# Substitutions in a minibinder against bacterial thioredoxin

Target, bacterial thioredoxin: MEVKVHDGNFETEVLDASIPVLVDFYADWCGPCKMMAPAIGELAEEYEGRVKVCKCNVDESMNTAMRYRVQSIPMLCIFKNGEVVFSTVGVTGKEELAARMDAAL

Starting binder: DSSSDEIKRLKRTYRRLFKSIMSWIKEKIKEADDDGDDDAVEALEEMYEESLRLYVKIMRELDALEN

Predicted complex (target, then binder):
């Protein structure tokens, strides 16, 4: 199950997590973001307990967007031990994301 | 120091400004989408991303000047 994160809980839910975290930076109006949503949901179920899957609405989290240089959406980041170990901008396929999530394990 | 205080005020001002601009664009996207005007939606989405890029650039530059 995907976890909604924002400026108030990003540190606790993402940076302090004991397992890798995939963060989907999106906005509700973003068509390409919506295209990725089903694949992200599938990955959240497939990686439950191994990789935490979060979503971060940039309209509601402008401090977080600034901190991680979120300048175009969708943007996906994988965090491990509080650090970004992978990032990509634009629509990214489920298989590529899965490979990057596996590499973070 | 007073320079640091001025930078903090600029950061607050720019944050308010960009929140307002991006909120307006978001409302215009919703209106264009409701009208089925796909070309307008695309153009407005690009405007939103340009605003976001500028916000991030300006705020990180102000952070650097503060430190």
């Amino acid at each position: 199950m995907e976890v909604k994160v924002h400026d108030g809980n990003f540190e606790t839910e993402v940076l302090d997590a004991s397992i890798p975290v995939l963060v989907d930076f999106y906005a509700d109006w973003c068509g390409p973001c919506k295209m990725m949503a089903p694949a992200i949901g599938e990955l959240a179920e497939e990686y439950e307990g191994r990789v935490k899957v979060c979503k971060c609405n940039v309209d509601e989290s402008m401090n977080t967007a600034m901190r991680y240089r979120v300048q175009s959406i969708p943007m996906l980041c994988i965090f491990k031990n509080g650090e970004v170990v992978f990032s990509t901008v634009g629509v990214t396929g489920k298989e590529e994301l899965a490979a990057r999530m596996d590499a973070a394990l | 120091d007073s320079s640091s205080d001025e930078i903090k005020r600029l950061k607050r001002t720019y944050r308010r400004l960009f929140k307002s601009i991006m909120s307006w664009i978001k409302e215009k996207i919703k209106e264009a989408d409701d009208d089925g005007d796909d070309d307008a939606v695309e153009a407005l989405e690009e405007m939103y991303e340009e605003s976001l890029r500028l916000y991030v650039k300006i705020m990180r530059e102000l952070d650097a000047l503060e430190n």

All structures here were computed, and each change in binding reflects a prediction of interface quality, not a measurement.

## Y48A, E49A and R60F

Together, Y48A, E49A and R60F boosted predicted binding. The alanines gave up hydrogen bonds, from position 48 to target D59 and from 49 to target S72 and the I73 backbone. Both lay against target W29, which binder M22 and L52 now reached too. F60 lost the arginine's hydrogen bonds to the target backbone but rested on target R69 without bringing a like charge. More room for the tryptophan and less repulsion may both have helped. This mutant became the parent.

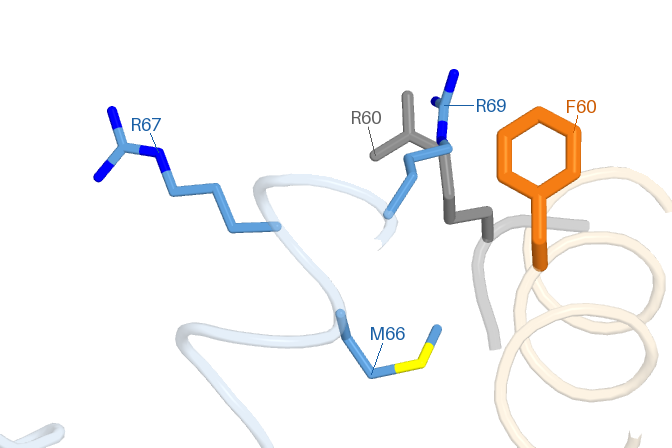
R60F beside target M66, R67 and R69, with the old side chain gray, the new one orange and target residues blue. Here and below, any dashes link polar atoms that lie close in one sampled model; a bond that most other predictions lack is treated as absent in the text.

## V56G and K57Q

The predicted affinity with V56G and K57Q trailed the parent's. Binder V56, on the second helix, had nestled among target M66, R69, V70 and Q71, whereas glycine offered only a backbone hydrogen bond to Q71. Position 57 grazed Q71 either way, so the lost valine packing seemed the likelier cause.

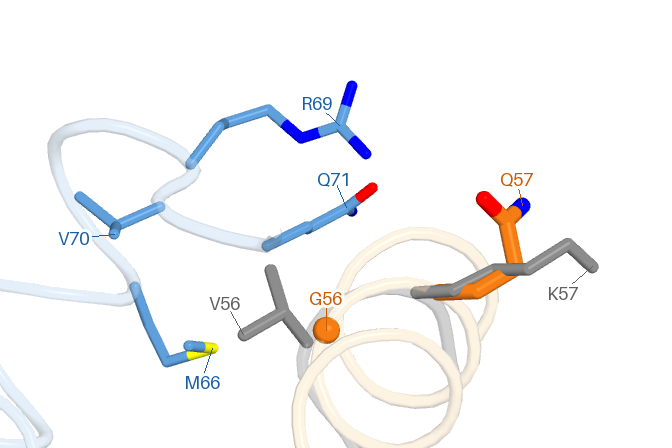
V56G and K57Q with target M66, R69, V70 and Q71.

## A49V, V56L and K57R

With A49V, V56L and K57R on the binder, predicted affinity fell sharply. The mutant could not be placed reliably on the target, leaving no new contacts to interpret. Crowding was possible, since larger side chains had replaced A49 next to target W29 and V56 in its niche.

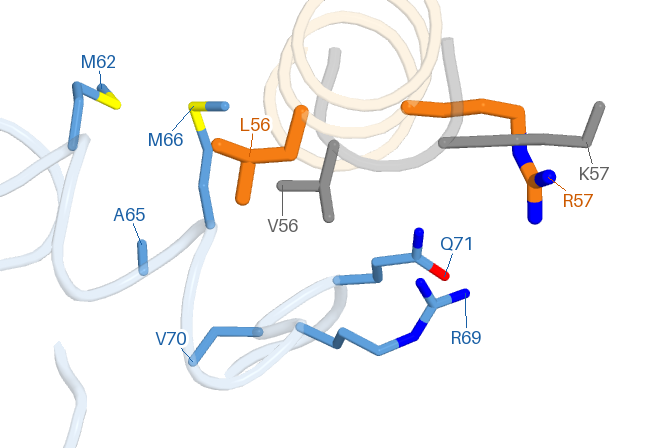
V56L and K57R with target M62, A65, M66, R69, V70 and Q71.

## Y55F, F60M and D63E

Y55F, F60M and D63E reduced predicted binding. Binder position 55 still met target M62, 60 still met target R69, and 63 still only brushed target M66. The contacts did not explain the decline.

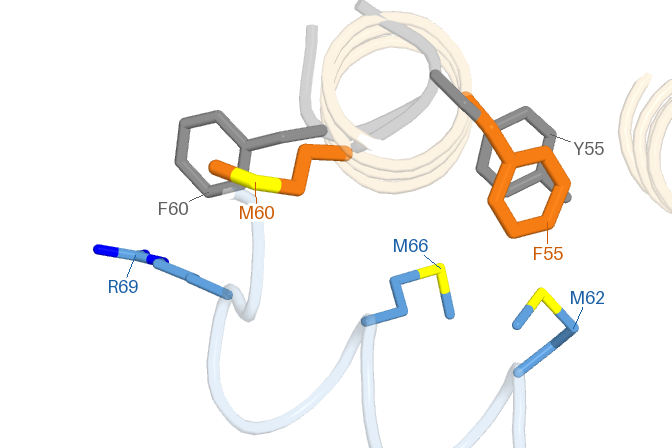
F60M and Y55F near target M62, M66 and R69.

## K26M and V56M

The affinity computed for K26M with V56M was below the parent's. Binder K26, on the first helix, had lain along target W29 and formed a salt bridge with target D59. Methionine kept the tryptophan contact and touched target D28, but could not pair with a charge. Binder M56 reached target A65 while leaving R69 and V70. Either loss could have mattered.

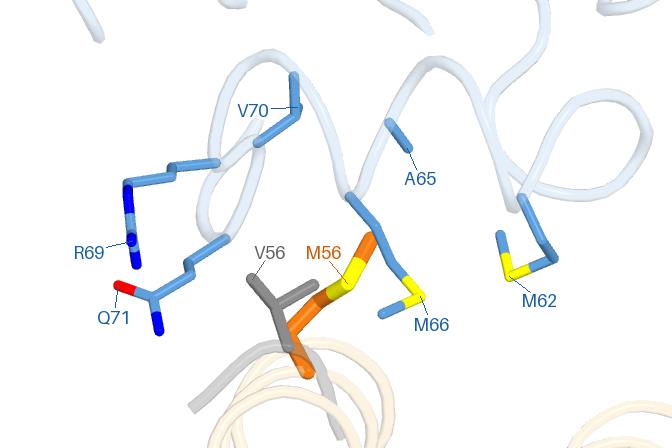
V56M among target M62, A65, M66, R69, V70 and Q71.

## K26N, E45I and K57Q

The mutant carrying K26N, E45I and K57Q had lower predicted affinity. Binder N26 hydrogen-bonded to target D59 but lost the salt bridge and the contact with target W29. Binder I45 touched W29 as the glutamate had, and position 57 stayed marginal. Lysine's length and charge were probably missed, though binder V56 also slipped off target M66.

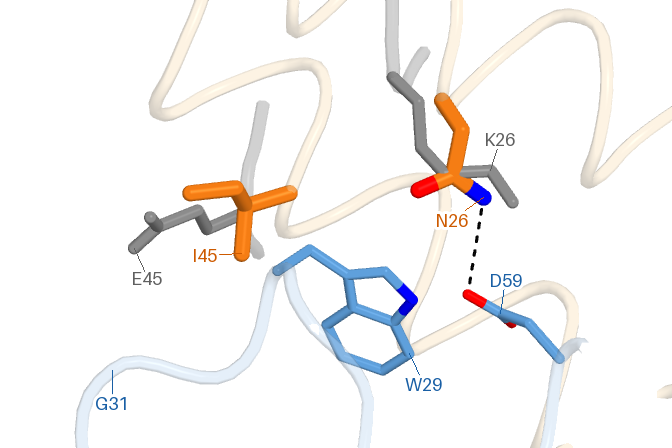
K26N and E45I with target W29, G31 and D59.

## E45Q

What E45Q did was strengthen predicted binding. The binder's glutamate had simply leaned on target W29, while glutamine also hydrogen-bonded to that residue's backbone. An amide can donate a hydrogen bond, which a charged carboxylate cannot, and that plausibly explained the gain. Q45 was carried forward in the new parent.

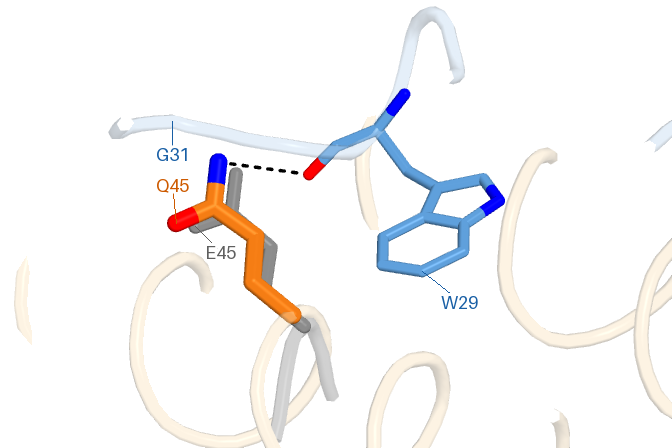
E45Q next to target W29 and G31.

## I29L and V56F

The predicted affinity with I29L and V56F fell far short of the parent's. Binder L29 settled against target W29, but binder K26 lost its contact there. F56 kept target V70 and Q71 and traded M66 and R69 for M62 and A65, suggesting that the ring did not fit where valine had sat.

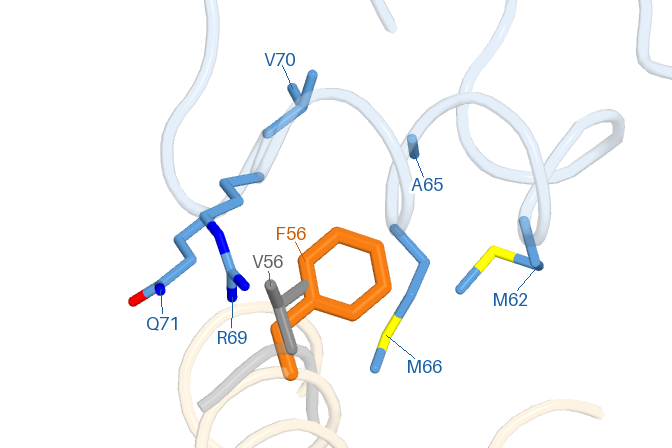
V56F among target M62, A65, M66, R69, V70 and Q71.

## F18Y and R53E

With F18Y and R53E, predicted affinity rose. Binder Y18 lay on target M62 just as phenylalanine had. E53 made firm contact with target Q71, which the arginine had only skimmed, and binder K57 joined it. Glutamate may have steadied that lysine, one helical turn away, although neither substitution was tested alone. Both passed into the parent.

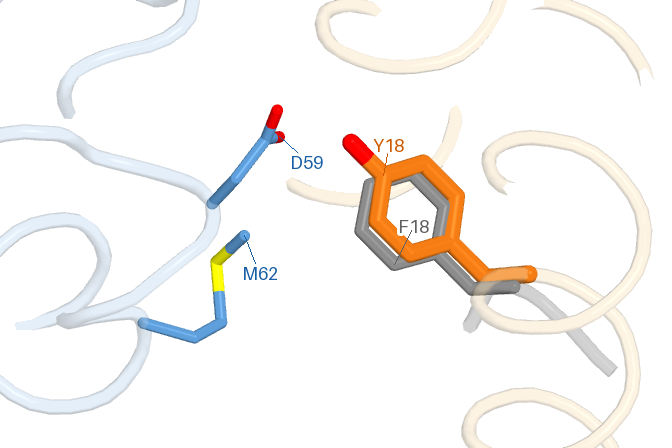
F18Y near target D59 and M62.

## M59L

M59L alone cut predicted binding severely. The binder's leucine still touched target M66, as methionine had, but binder K57 lost target Q71. So small a change in contacts hardly accounted for the drop. Perhaps the flexible, unbranched methionine fitted against M66 in a way leucine could not.

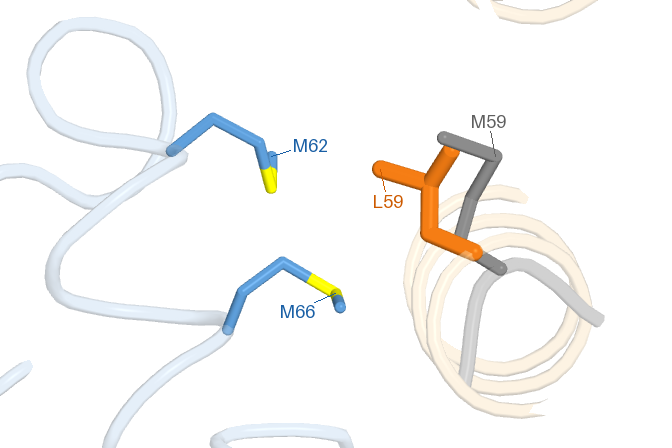
M59L beside target M62 and M66.

## L52Y

The affinity modelled for L52Y trailed the parent's. Binder L52 had bridged target W29, Q71 and I73. Tyrosine gave up I73, reached V58 and V70, and hydrogen-bonded to the V70 backbone. Meanwhile binder Y18 left target M62, and binder K26 and Q45 lost their packing and hydrogen bond, respectively, at W29. The ring seemed to gain its contacts at the expense of others.

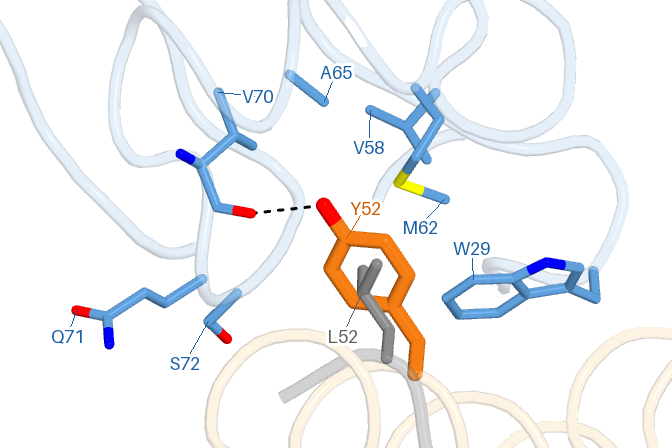
L52Y with target W29, V58, M62, A65, V70, Q71 and S72.

## K19H, L52Y and V56M

With K19H, L52Y and V56M together, predicted affinity roughly matched the parent's. Binder Y52 made the same trades as before, and position 19 had no lasting target contact. Binder M56 touched target M62, A65, M66 and Q71, while binder F60 gained M66. The added substitutions apparently offset the tyrosine's cost, perhaps through that repacking. The parent was retained.

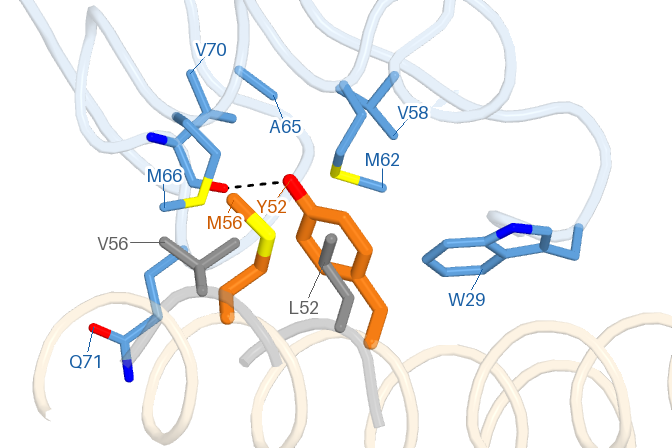
L52Y and V56M with target W29, V58, M62, A65, M66, V70 and Q71.

## R15E and M22Q

R15E and M22Q greatly weakened predicted binding. Binder E15 made only glancing contact with target M62 and N63. Binder M22 had covered target W29, but glutamine lay against target D59 instead. Binder K26 abandoned both W29 and D59 for a salt bridge with target D28. The tryptophan had probably lost useful nonpolar cover.

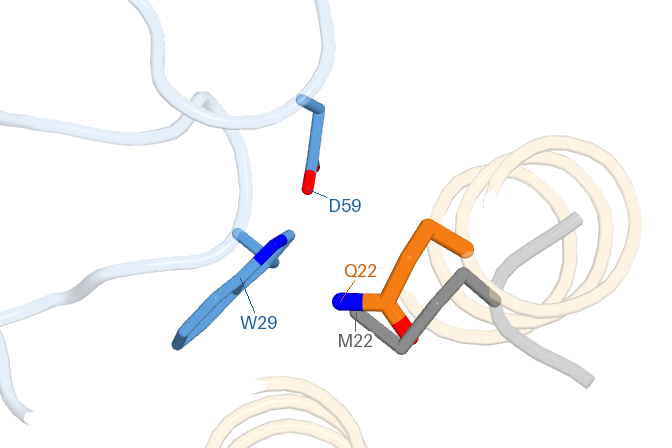
M22Q with target W29 and D59.

## M22Q and K57E

The predicted affinity with M22Q and K57E was far below the parent's. Binder Q22 again moved to target D59, and binder K26 again lost W29 and D59, which cast suspicion on the shared substitution. Binder E57 and E53 also loosened from target Q71, possibly because the two acids repelled each other.

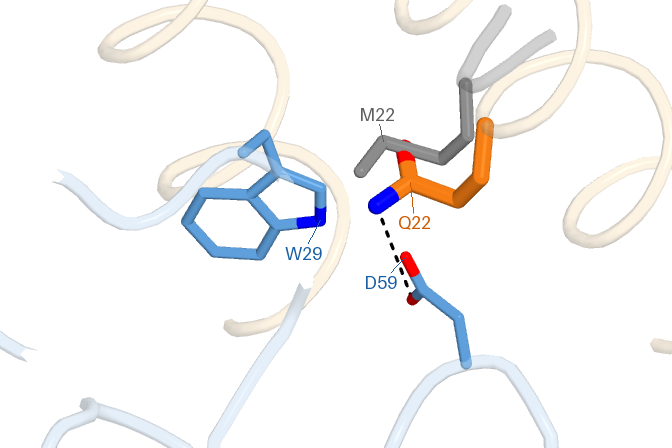
M22Q beside target W29 and D59.

## A48G and E53D

For A48G with E53D, predicted affinity dropped steeply. Without its methyl group, binder position 48 scarcely reached target W29, and binder K26 switched from W29 and D59 to target D28. Binder D53 hydrogen-bonded to target Q71, but binder V56 lost target V70. Glycine may have both thinned the packing and loosened the helix.

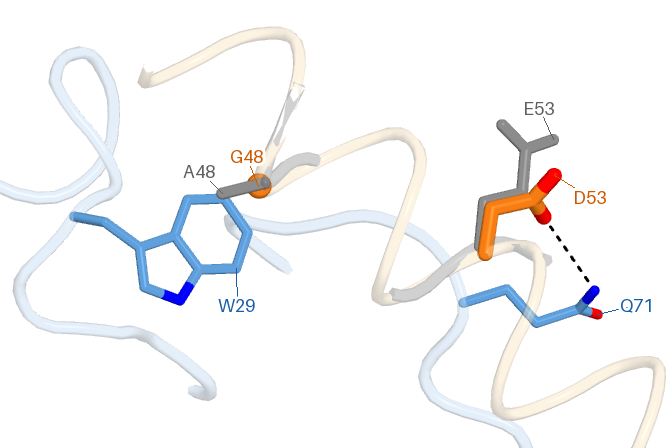
E53D and A48G with target W29 and Q71.

## K19H, M22Q and V56M

K19H, M22Q and V56M lowered predicted binding. Binder Q22 only brushed target W29 and D59, K26 swapped its salt bridge from D59 to D28, and Q45 lost its hydrogen bond. H19 stayed peripheral, while M56 again spread toward target M62 and A65. The decline was milder than in the other M22Q mutants, so K19H with V56M may again have compensated in part.

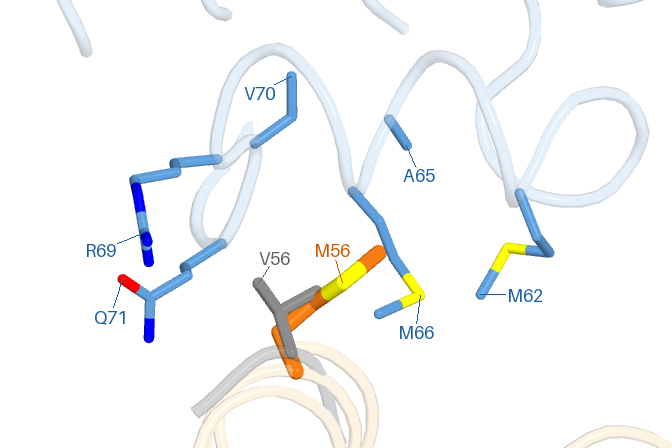
V56M with target M62, A65, M66, R69, V70 and Q71.

## Y18A and A49Q

The affinity computed for Y18A with A49Q was less than the parent's. Binder Q49 stayed on target W29 and added a hydrogen bond to the target I73 backbone. Binder A18, however, largely vacated target M62, and binder M59 lost target M66. The new hydrogen bond apparently did not repay the lost packing.

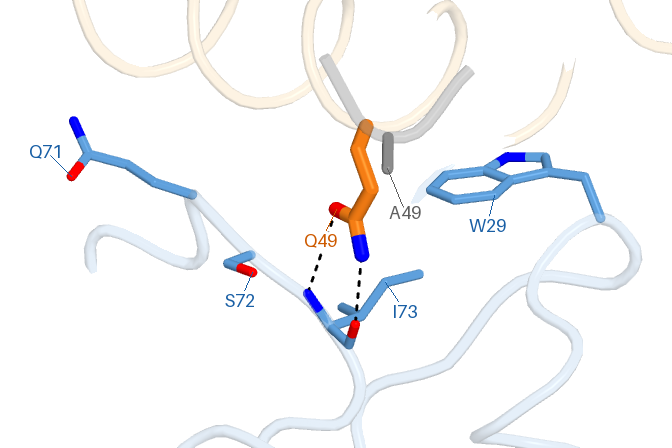
A49Q with target W29, Q71, S72 and I73.

## A48V and L52V

With A48V and L52V, predicted affinity fell sharply, and no trustworthy binding arrangement emerged. Both binder positions had faced target W29. Valine might have crowded it at 48 or fallen short at 52, and its branching near the backbone suits helices less well.

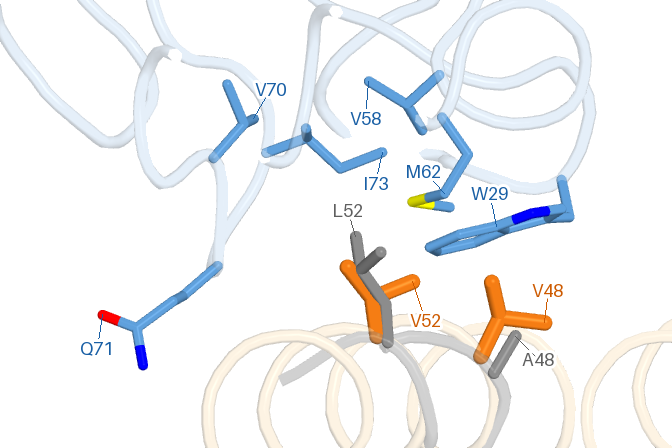
L52V and A48V, laid onto the parent's pose, with target W29, V58, M62, V70, Q71 and I73.

## K26N, E53Q and K57R

K26N, E53Q and K57R reduced predicted binding substantially. Binder N26 retained only faint contact with target W29 and D59, without a salt bridge. Binder Q53 still met target Q71, but R57 hardly did. The loss of K26 again looked costly, though removing the possible E53–K57 pairing could have contributed.

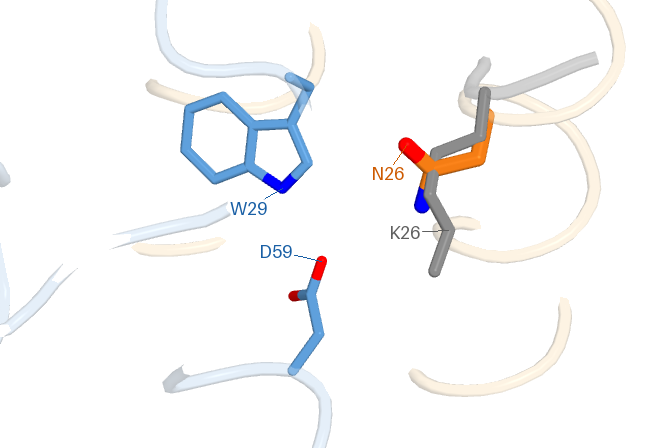
K26N beside target W29 and D59.

## The resulting design

The best design was the last parent, carrying F18Y, E45Q, Y48A, E49A, R53E and R60F. Its interface was modelled with confidence, and its predicted binding far exceeded that of the start.

Final binder: DSSSDEIKRLKRTYRRLYKSIMSWIKEKIKEADDDGDDDAVEALQEMAAESLELYVKIMFELDALEN

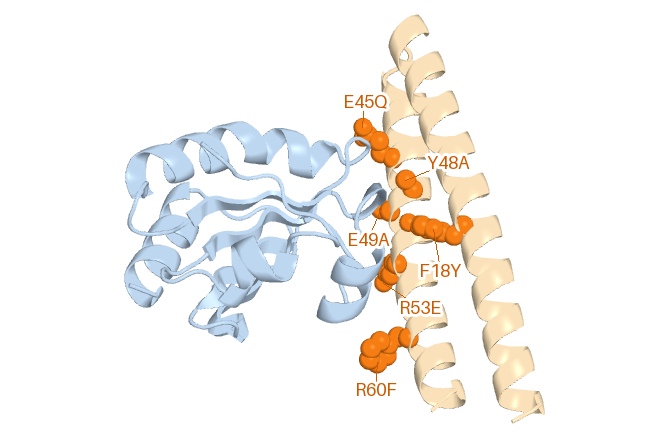
The final complex, with the target pale blue, the binder pale orange and side chains that differ from the start as orange spheres.

## What this target wants from a binder

The predictions favored a close, largely nonpolar fit around target W29: methionine at binder position 22, alanines at 48 and 49, and leucine at 52. At its edges they favored a hydrogen-bond donor, Q45, for the W29 backbone, and a long cation, K26, that lay along the ring and paired with target D59.

Against target M62 and M66, the preferred binder had tyrosines at 18 and 55 and methionine at 59. Compact V56 filled the niche by target V70, uncharged F60 met R69, and E53 and K57 flanked Q71. Only the preferences for Q45, L52 and M59 were tested by single substitutions.

The predictions argued against leucine at 59, glutamine at 22, replacing K26, and glycine at 48 or 56. Larger residues at 52 or 56 never improved on the parent, although Y52 and M56 were tolerated together alongside H19. New hydrogen bonds generally did not pay when they disturbed the contacts around target W29.